Interviewer: What chemical problem does this site pose for a binder?

Designer: It is a mixed surface. Target helices offer a few greasy patches, but acids, arginines and histidines crowd around them, and a short loop lies at one edge. A binder has to cover the greasy parts without burying a charge unpaired or setting like charges together. The target is a DUF6415 family natural product biosynthesis protein from Streptomyces, and the sequence shown may be only one domain of it. Everything here, structures and binding outcomes alike, is computed; nothing has been measured.

Interviewer: Here are the two starting chains.
Target: MVDETHATPGVAQKAREPAPAVVVEDVQAAIDRALADREALPRYEDLCRLYVEVRRHADVLLPIVAQRINALNKGTPEWDGKRCRLDLVTHELNQGLGEGLQSAARRVRSLGHTLRWLLDASGQSAPEGDRW
Starting binder, a minibinder of 88 residues: MSDEDLEPYNMRVIIQNGDQKIELDVEVYGRDDDRRFFEERAEDIVEMFAKVFLEHYEADEDPRIRAILSDEDGNQVFVFDELLEDED

This is the structural model for those sequences.
């Protein structure tokens, strides 16, 4: 056995990042921007920026929410409902923005609702009596 | 009769909204000997998918939802296929 794991030379550290902290105010600000009523559609580039920001927060929250749901008693109405929403949310996050300005605007608004739900379901804003 | 654990059964959920199609396999937990429990649970889950879909997507077309719950032998024990909105 000559084959030990080649440590990848020249690859600096970044080997394991610390668990990201959830900054609720930053998540809420992203939610507020995604759900903002606007007189005119934003430019597509602005929607892309907002999408990236919302998706980053969602990526942090999603595993937290999934873990909390998986800890519930399976086969209860609570588990069924939360699992259903998690599945739909996961599908939505895999779709991206779509094409066209109006489609992208609709998806960013939908992602705002998704991020709001993820924040609530994660327990980060109401860690006790988590009725999400 | 005595049952300590619920078992997972597969329900295929398909939501069609114009050109958009969402296909998911979900687990419905239940007991082999409680068909009413399965039917009520499946209906609740389908209604929740409908609600969550309408909250997340603008319905440019009247969306349609179909759900098929299968037993351990692959037989369909629950089928749902309806428009999601206001086709009263």
């Amino acid at each position: 056995m000559v084959d030990e794991t080649h440590a990848t030379p020249g690859v600096a550290q970044k080997a394991r990042e610390p668990a990201p902290a959830v900054v609720v105010e930053d998540v809420q600000a992203a939610i507020d921007r995604a759900l903002a009523d606007r007189e005119a559609l934003p430019r597509y580039e602005d929607l892309c920026r907002l999408y990236v920001e919302v998706r980053r927060h969602a990526d942090v929250l999603l595993p937290i929410v999934a873990q909390r749901i998986n800890a519930l008693n399976k086969g209860t109405p609570e588990w069924d409902g939360k699992r259903c929403r998690l599945d739909l949310v996961t599908h939505e996050l895999n779709q991206g923005l779509g094409e066209g300005l109006q489609s992208a605007a609709r998806r960013v608004r939908s992602l705002g609702h998704t991020l709001r739900w993820l924040l609530d379901a994660s327990g980060q804003s109401a860690p006790e009596g988590d009725r999400w | 009769m005595s049952d300590e654990d619920l078992e997972p059964y597969n329900m295929r959920v398909i939501i069609q909204n114009g050109d958009q199609k969402i296909e998911l396999d979900v687990e419905v937990y239940g007991r082999d000997d409680d068909r009413r429990f399965f039917e009520e649970r499946a209906e609740d889950i389908v209604e929740m998918f409908a609600k969550v879909f309408l909250e997340h997507y603008e319905a440019d077309e009247d969306p349609r939802i179909r759900a098929i719950l299968s037993d351990e032998d692959g037989n369909q024990v629950f089928v749902f296929d309806e428009l999601l909105e206001d086709e009263d």
How does the binder sit in the model?

Designer: It uses one strand and one helix. On the strand, binder L24 covers target D87, L88 and H91, I22 covers L88 and H91, and Y29 lies on K74 and W79. On the helix, binder R41 pairs with target D80 and hydrogen-bonds to the backbone of G75 and T76. Further along, F49 packs against C84 and L88, V52 meets R85 and L88, E55 pairs with R85, and H56 reaches S110 and T114. This is the first baseline.

Interviewer: The first step makes two swaps on the binder helix, M to W at position 48 and F to Y at position 49. What is the expected affinity change?

Designer: M48 rests on target G81, and F49 on C84 and L88. The predicted change is none to speak of, so the baseline stays. W48 adds contact with C84, and Y49 keeps its old neighbors while gaining a hydrogen bond to D87. The likely reading is that the added polar contact roughly pays for putting a hydroxyl in a greasy spot.

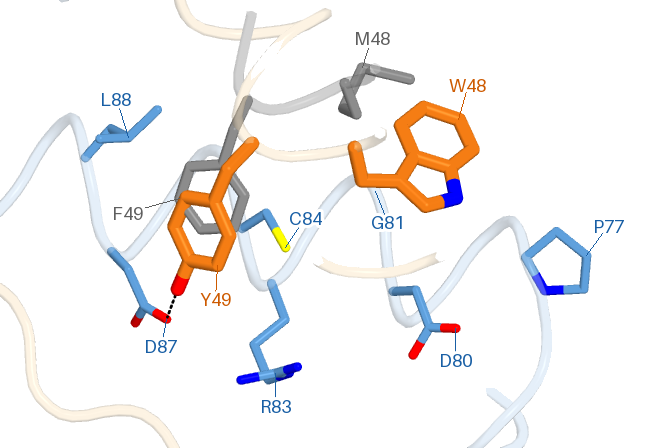
Close-up of M48W and F49Y near target G81, C84, D87 and L88, with the old side chains in gray, the new ones in orange and the target in blue. Dashes in these pictures mark polar contacts in a single prediction; a bond that most other predictions lack is treated as absent in the text.

Interviewer: Next, R to N at position 41 on the helix and E to W at position 58 in the loop after it. Describe the binding consequence.

Designer: R41 holds the salt bridge to D80 and the hydrogen bonds to the G75 and T76 backbone; E58 only brushes target R109. Decline, and a large one by prediction. The baseline stays. The model settles on no reliable placement, so there are no new contacts to read. Asparagine is shorter and uncharged, so it probably cannot replace the salt bridge, though W58 may share the blame.

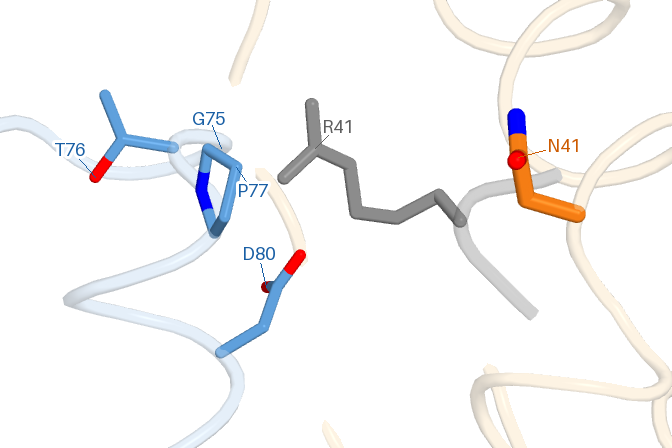
Close-up of R41N near target G75, T76, P77 and D80, with the variant laid onto the earlier design's pose.

Interviewer: Now one swap on the strand, E to P at position 27. Is binding to the target preserved?

Designer: E27 sits at the margin, just grazing W79. Yes, binding is predicted to be essentially preserved, and the baseline stays. P27 makes only light contact with W79, R83 and D87, while R41 also settles against G75. With so little resting on E27, there was probably little to lose.

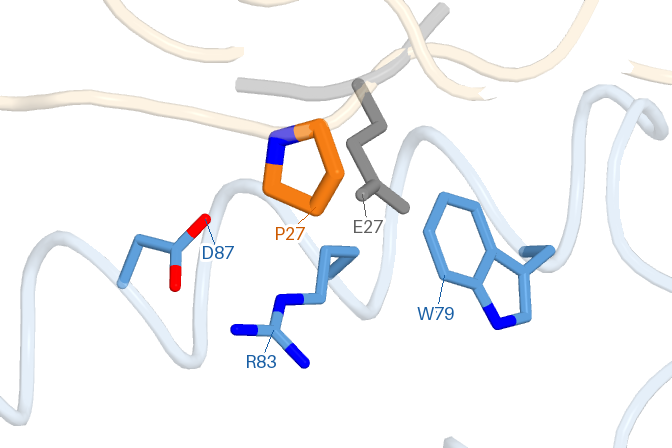
Close-up of E27P near target W79, R83 and D87.

Interviewer: Back on the helix, F to I at position 49, together with Y to I at position 57 in the loop. Is the pair tolerated without loss of affinity?

Designer: F49 packs on C84 and L88, and Y57 lightly touches E92, Q95 and S110. No, affinity is predicted to be lost, and the baseline stays. The model gives no dependable arrangement for either isoleucine. Both swaps remove an aromatic ring, but nothing here separates their effects.

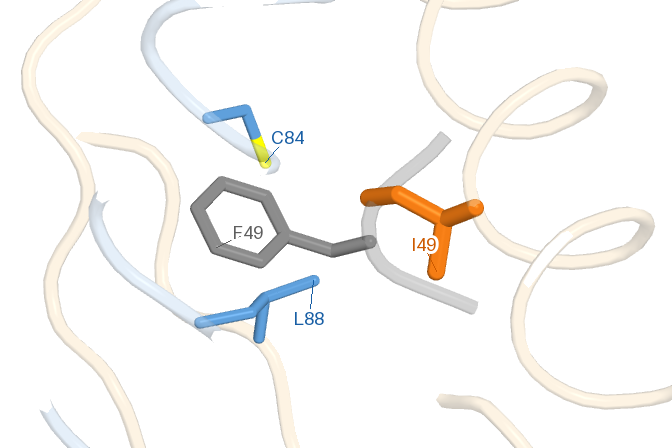
Close-up of F49I near target C84 and L88.

Interviewer: Position 49 again, F to R, with E to A at position 58. Could I trouble you to assess whether this makes a better or a worse binder?

Designer: The old F49 has its greasy contacts with C84 and L88, and E58 barely reaches R109. The prediction is a worse binder, so the baseline stays. The new interface can't be read with any trust. Arginine puts a positive charge where a nonpolar ring sat, which is the likelier problem, but E58A came along with it.

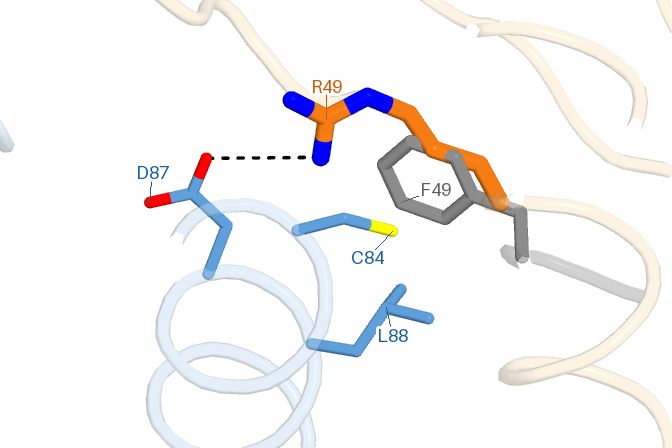
Close-up of F49R near target C84, D87 and L88.

Interviewer: Then L to V at position 6, in a loop near the binder's start. Is it likely to be harmful to binding?

Designer: L6 leans on target G75. No, the swap is likely neutral by prediction, and the baseline stays. V6 holds no lasting contact with the target. Valine is smaller, which may be why it falls short, and the lost contact appears to have been worth little.

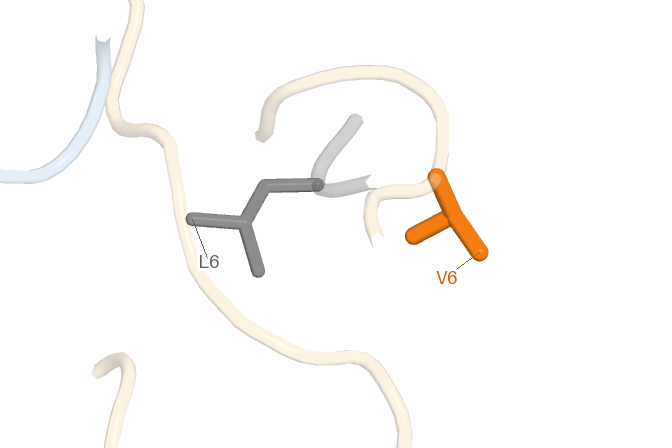
Close-up of L6V, with the old binder laid onto the new pose and no target residue close enough to be drawn.

Interviewer: L to E at position 24 on the strand, and V to I at position 52 on the helix. What affinity change is expected?

Designer: L24 covers D87, L88 and H91; V52 packs on R85 and L88. A decrease is predicted, and the baseline stays. No trustworthy pose emerges. Glutamate would bring a negative charge toward D87, also negative, and give up greasy cover over L88. That is the more obvious suspect, although V52I is not cleared.

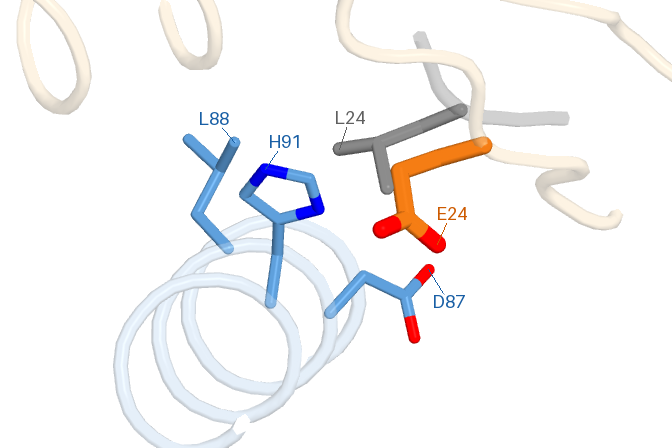
Close-up of L24E near target D87, L88 and H91.

Interviewer: A lone swap now, F to W at position 49. A verdict on the consequence?

Designer: F49 still sits on C84 and L88. Decline, by prediction, and the baseline stays. This time the loss belongs to one swap. The model does not place W49 reliably; tryptophan is larger than phenylalanine, and the extra bulk may not fit here.

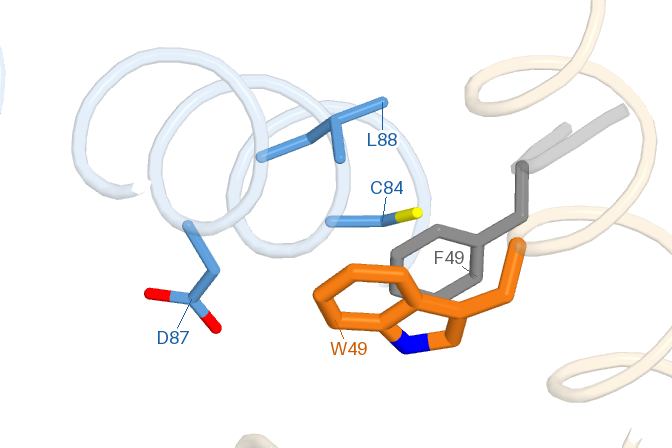
Close-up of F49W near target C84, D87 and L88.

Interviewer: Two helix swaps, R to Q at position 41 and F to L at position 49. Is binding preserved?

Designer: R41 has the D80 salt bridge and the G75 and T76 backbone contacts, and F49 has C84 and L88. Binding is predicted to be preserved and greatly improved, so both swaps carry forward into a new baseline. Q41 packs on P77 and hydrogen-bonds to D80, while L49 keeps both of its neighbors. Elsewhere V26 now touches C84, V28 touches D80, and Y29 makes a backbone hydrogen bond to D80, at the cost of the E55 salt bridge with R85. Leucine is smaller but still greasy, which may let the surfaces settle closer; the credit stays shared.

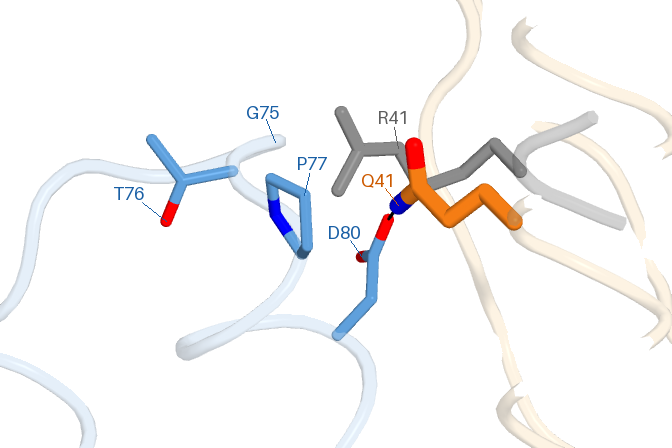
Close-up of R41Q near target G75, T76, P77 and D80.

Interviewer: From that baseline, E to Y at position 55 and H to W at position 56, at the helix end. Is the pair tolerated?

Designer: E55 now packs on H113. H56 hydrogen-bonds to S110 and its backbone, and packs on S110, H113 and T114. No, a large loss of affinity is predicted, and the baseline stays. The new contacts can't be resolved. Tryptophan is bulkier and less polar than histidine, so it may suit S110 poorly, but the two swaps are not separated.

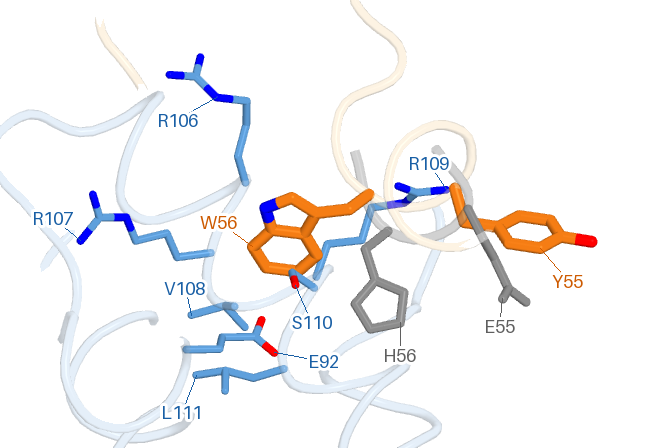
Close-up of H56W and E55Y near target E92, R106, R109 and S110, with the variant laid onto the earlier design's pose.

Interviewer: L to A at position 6 and L to F at position 24. A better or a worse binder?

Designer: L6 just grazes K74 and G75, and L24 packs on L88. A much worse binder, according to the prediction, and the baseline stays. No reliable pose is available. Alanine gives up most of leucine's greasy surface, yet L6 was touching little, so the contacts don't explain so large a drop.

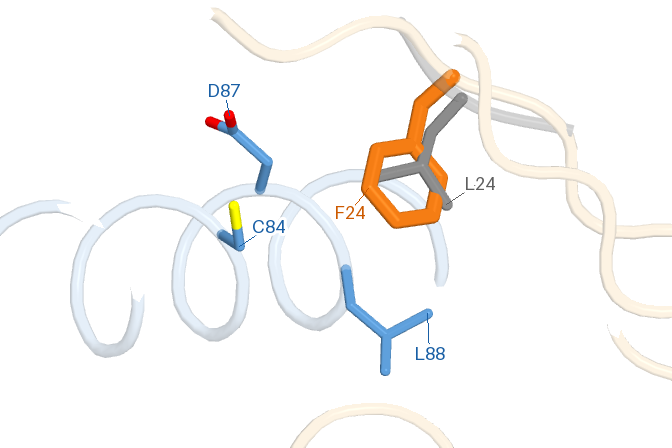
Close-up of L24F near target C84, D87 and L88.

Interviewer: M to N at position 1, the very start of the chain, and I to V at position 45 on the helix. Likely harmful?

Designer: M1 has no steady contact with the target, while I45 packs on D80, G81 and C84. Yes, likely very harmful by prediction, and the baseline stays. V45 keeps D80 and C84 but loses G81, and the whole pose shifts. The contacts of V26, V28 and Y29 gained earlier disappear. Valine's smaller size may leave a gap, though M1N came with it.

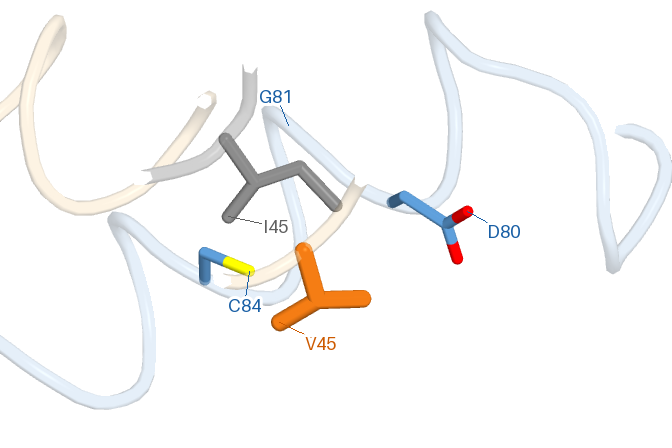
Close-up of I45V near target D80, G81 and C84.

Interviewer: F to M at position 37 and Q to V at position 41, both on the helix. What change in affinity is expected?

Designer: F37 lightly touches P77. Q41 packs on P77 and hydrogen-bonds to D80. A large decrease is predicted, and the baseline stays. The model offers no firm placement. Valine's side chain cannot hydrogen-bond to D80, a plausible cause, with F37M as a possible partner in it.

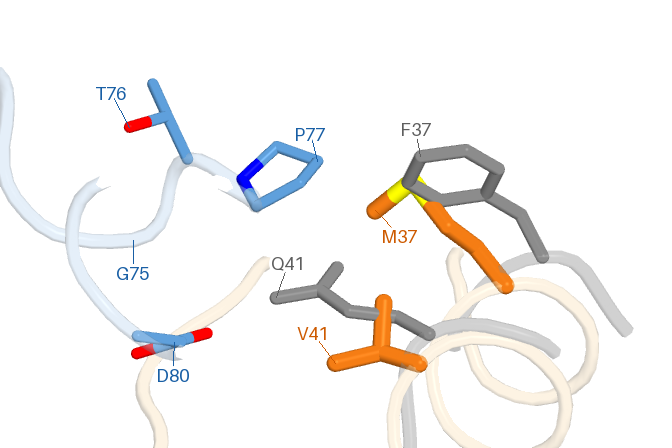
Close-up of Q41V and F37M near target G75, T76, P77 and D80, with the variant laid onto the earlier design's pose.

Interviewer: A single strand swap, V to S at position 26. In one word?

Designer: V26 packs on C84 and D87. Improvement, by prediction, and S26 joins the baseline. Serine still packs on C84 and now hydrogen-bonds to D87. A small polar side chain probably suits an acid better than a purely greasy one does, and no other swap shares the credit.

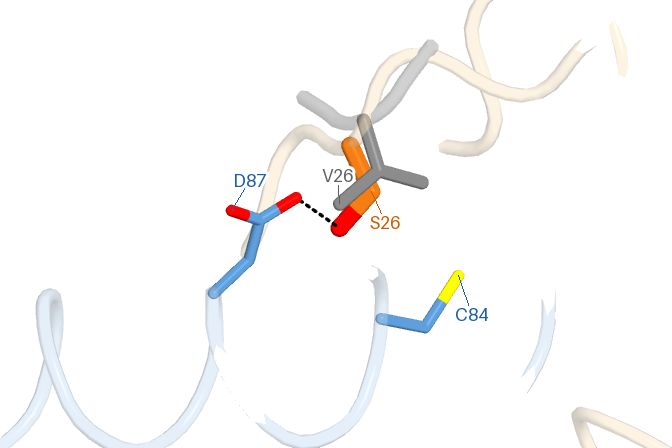
Close-up of V26S near target C84 and D87.

Interviewer: Position 41 again, Q back to R, alone. Is binding preserved?

Designer: Q41 is packing on P77 in this baseline. Yes, binding is predicted to be essentially preserved, and the baseline keeps Q41. R41 regains the salt bridge with D80 and the hydrogen bond to the G75 backbone, and packs on T76, P77 and D80. Meanwhile I45 loses G81. The opposite charges clearly suit each other, but that gain may be offset elsewhere.

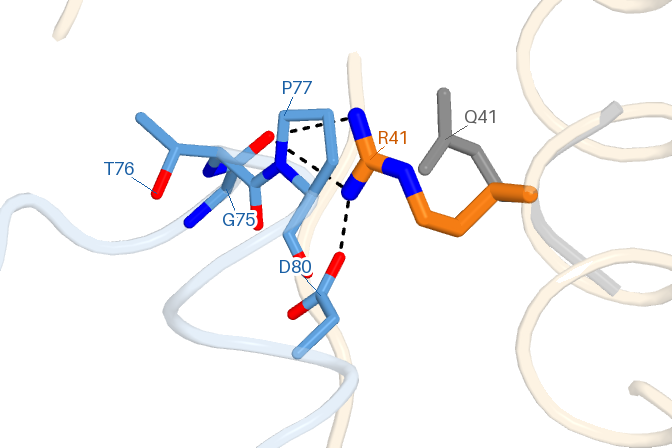
Close-up of Q41R near target G75, T76, P77 and D80.

Interviewer: L to V at position 24 and Y to D at position 57. Tolerated without loss?

Designer: L24 covers D87, L88 and H91. Y57 packs on R106 and S110 and hydrogen-bonds to S110. No, a large loss is predicted, and the baseline stays. V24 keeps all three neighbors, while D57 has no steady contact at all. That points toward position 57, where aspartate lacks tyrosine's large ring, but it is not proof.

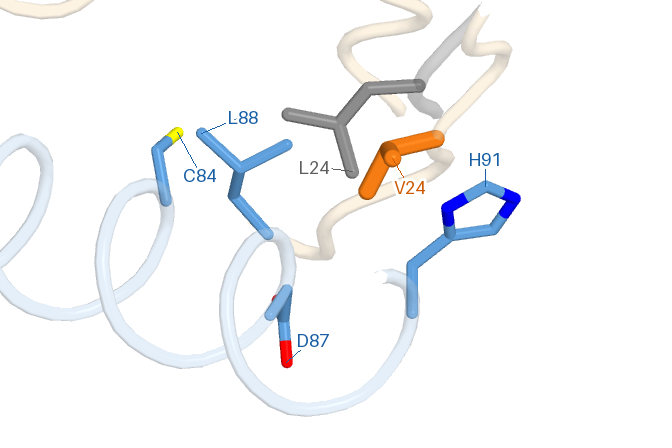
Close-up of L24V near target C84, D87, L88 and H91.

Interviewer: H to R at position 56, on its own. Better or worse?

Designer: H56 hydrogen-bonds to S110 and its backbone and packs on S110, H113 and T114. A far worse binder is predicted, and the baseline stays. R56 holds H113 and T114, with a hydrogen bond to T114, but loses S110 and comes close to target R85. Two positive charges repel, which probably contributes, and the pose shifts.

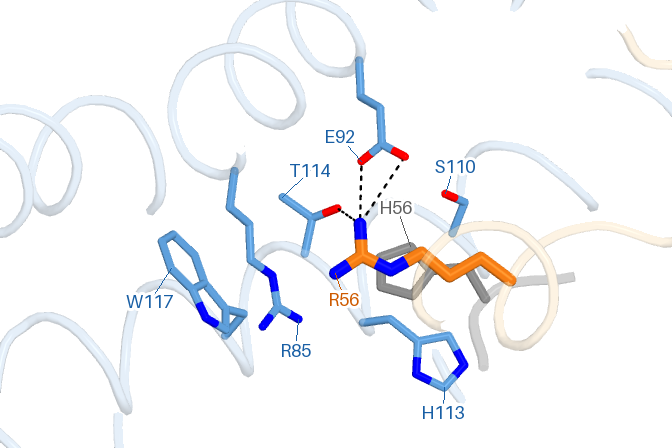
Close-up of H56R near target R85, S110, H113 and T114.

Interviewer: L to F at position 24 once more, this time with D to E at position 60 in the loop. Likely harmful?

Designer: L24 packs on D87, L88 and H91, and D60 has no steady contact. No, likely beneficial by prediction, and both swaps enter the baseline. F24 keeps the same three neighbors, and E60 still touches nothing steadily. Phenylalanine's larger aromatic face may cover L88 and H91 better, but the listed contacts alone don't show why, and D60E is not ruled out.

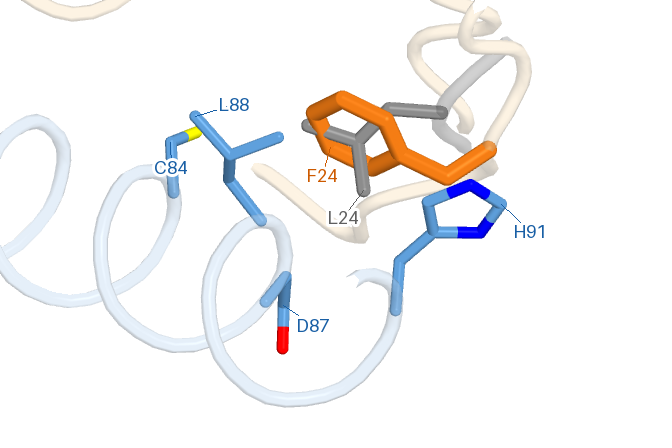
Close-up of L24F near target C84, D87, L88 and H91.

Interviewer: So where does the design end up?

Designer: That last baseline is the best of all, predicted to be far better than the start. It carries F24, S26, Q41, L49 and E60.
Final binder: MSDEDLEPYNMRVIIQNGDQKIEFDSEVYGRDDDRRFFEEQAEDIVEMLAKVFLEHYEAEEDPRIRAILSDEDGNQVFVFDELLEDED

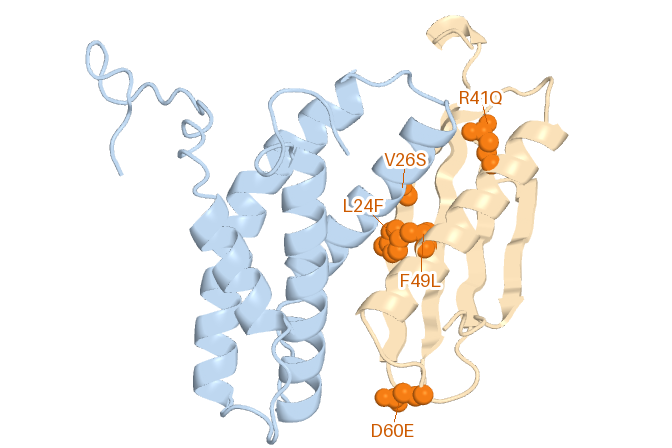
The whole final complex, with the target in pale blue, the binder in pale orange and the side chains that differ from the start as orange spheres.

Interviewer: What does this target want from a binder?

Designer: The predictions favor a greasy center with polar contacts around it. At binder position 24, facing D87, L88 and H91, they favor a large nonpolar side chain. Phenylalanine gains beside D60E but fails beside L6A, so its neighbors matter, and glutamate fares badly in a pair. At position 49, against L88, leucine is in the best design. Tryptophan alone costs affinity, and arginine and isoleucine lose in pairs. Isoleucine at 45 looks worth keeping, though its valine swap was never tested alone.

Around that center, side chains that can hydrogen-bond to the target's acids do well. Serine at 26 answers D87, the clearest single gain. At 41, facing D80, glutamine and arginine come out level in the later baseline, while asparagine and valine fail in pairs.

At the far end, histidine at 56 fits S110, H113 and T114. Arginine there is the clearest thing to avoid, since it alone costs a great deal and sits near the target's own R85. Tyrosine at 57 meets R106 and S110, and both pairs that replace it lose.

The edge is more forgiving: E27P and L6V each change little alone. So the predictions favor spending effort on 24, 26, 41, 49, 56 and 57, matching grease to grease and polar groups to acids, and keeping positive charge away from R85. Whether any of these designs truly binds remains unknown.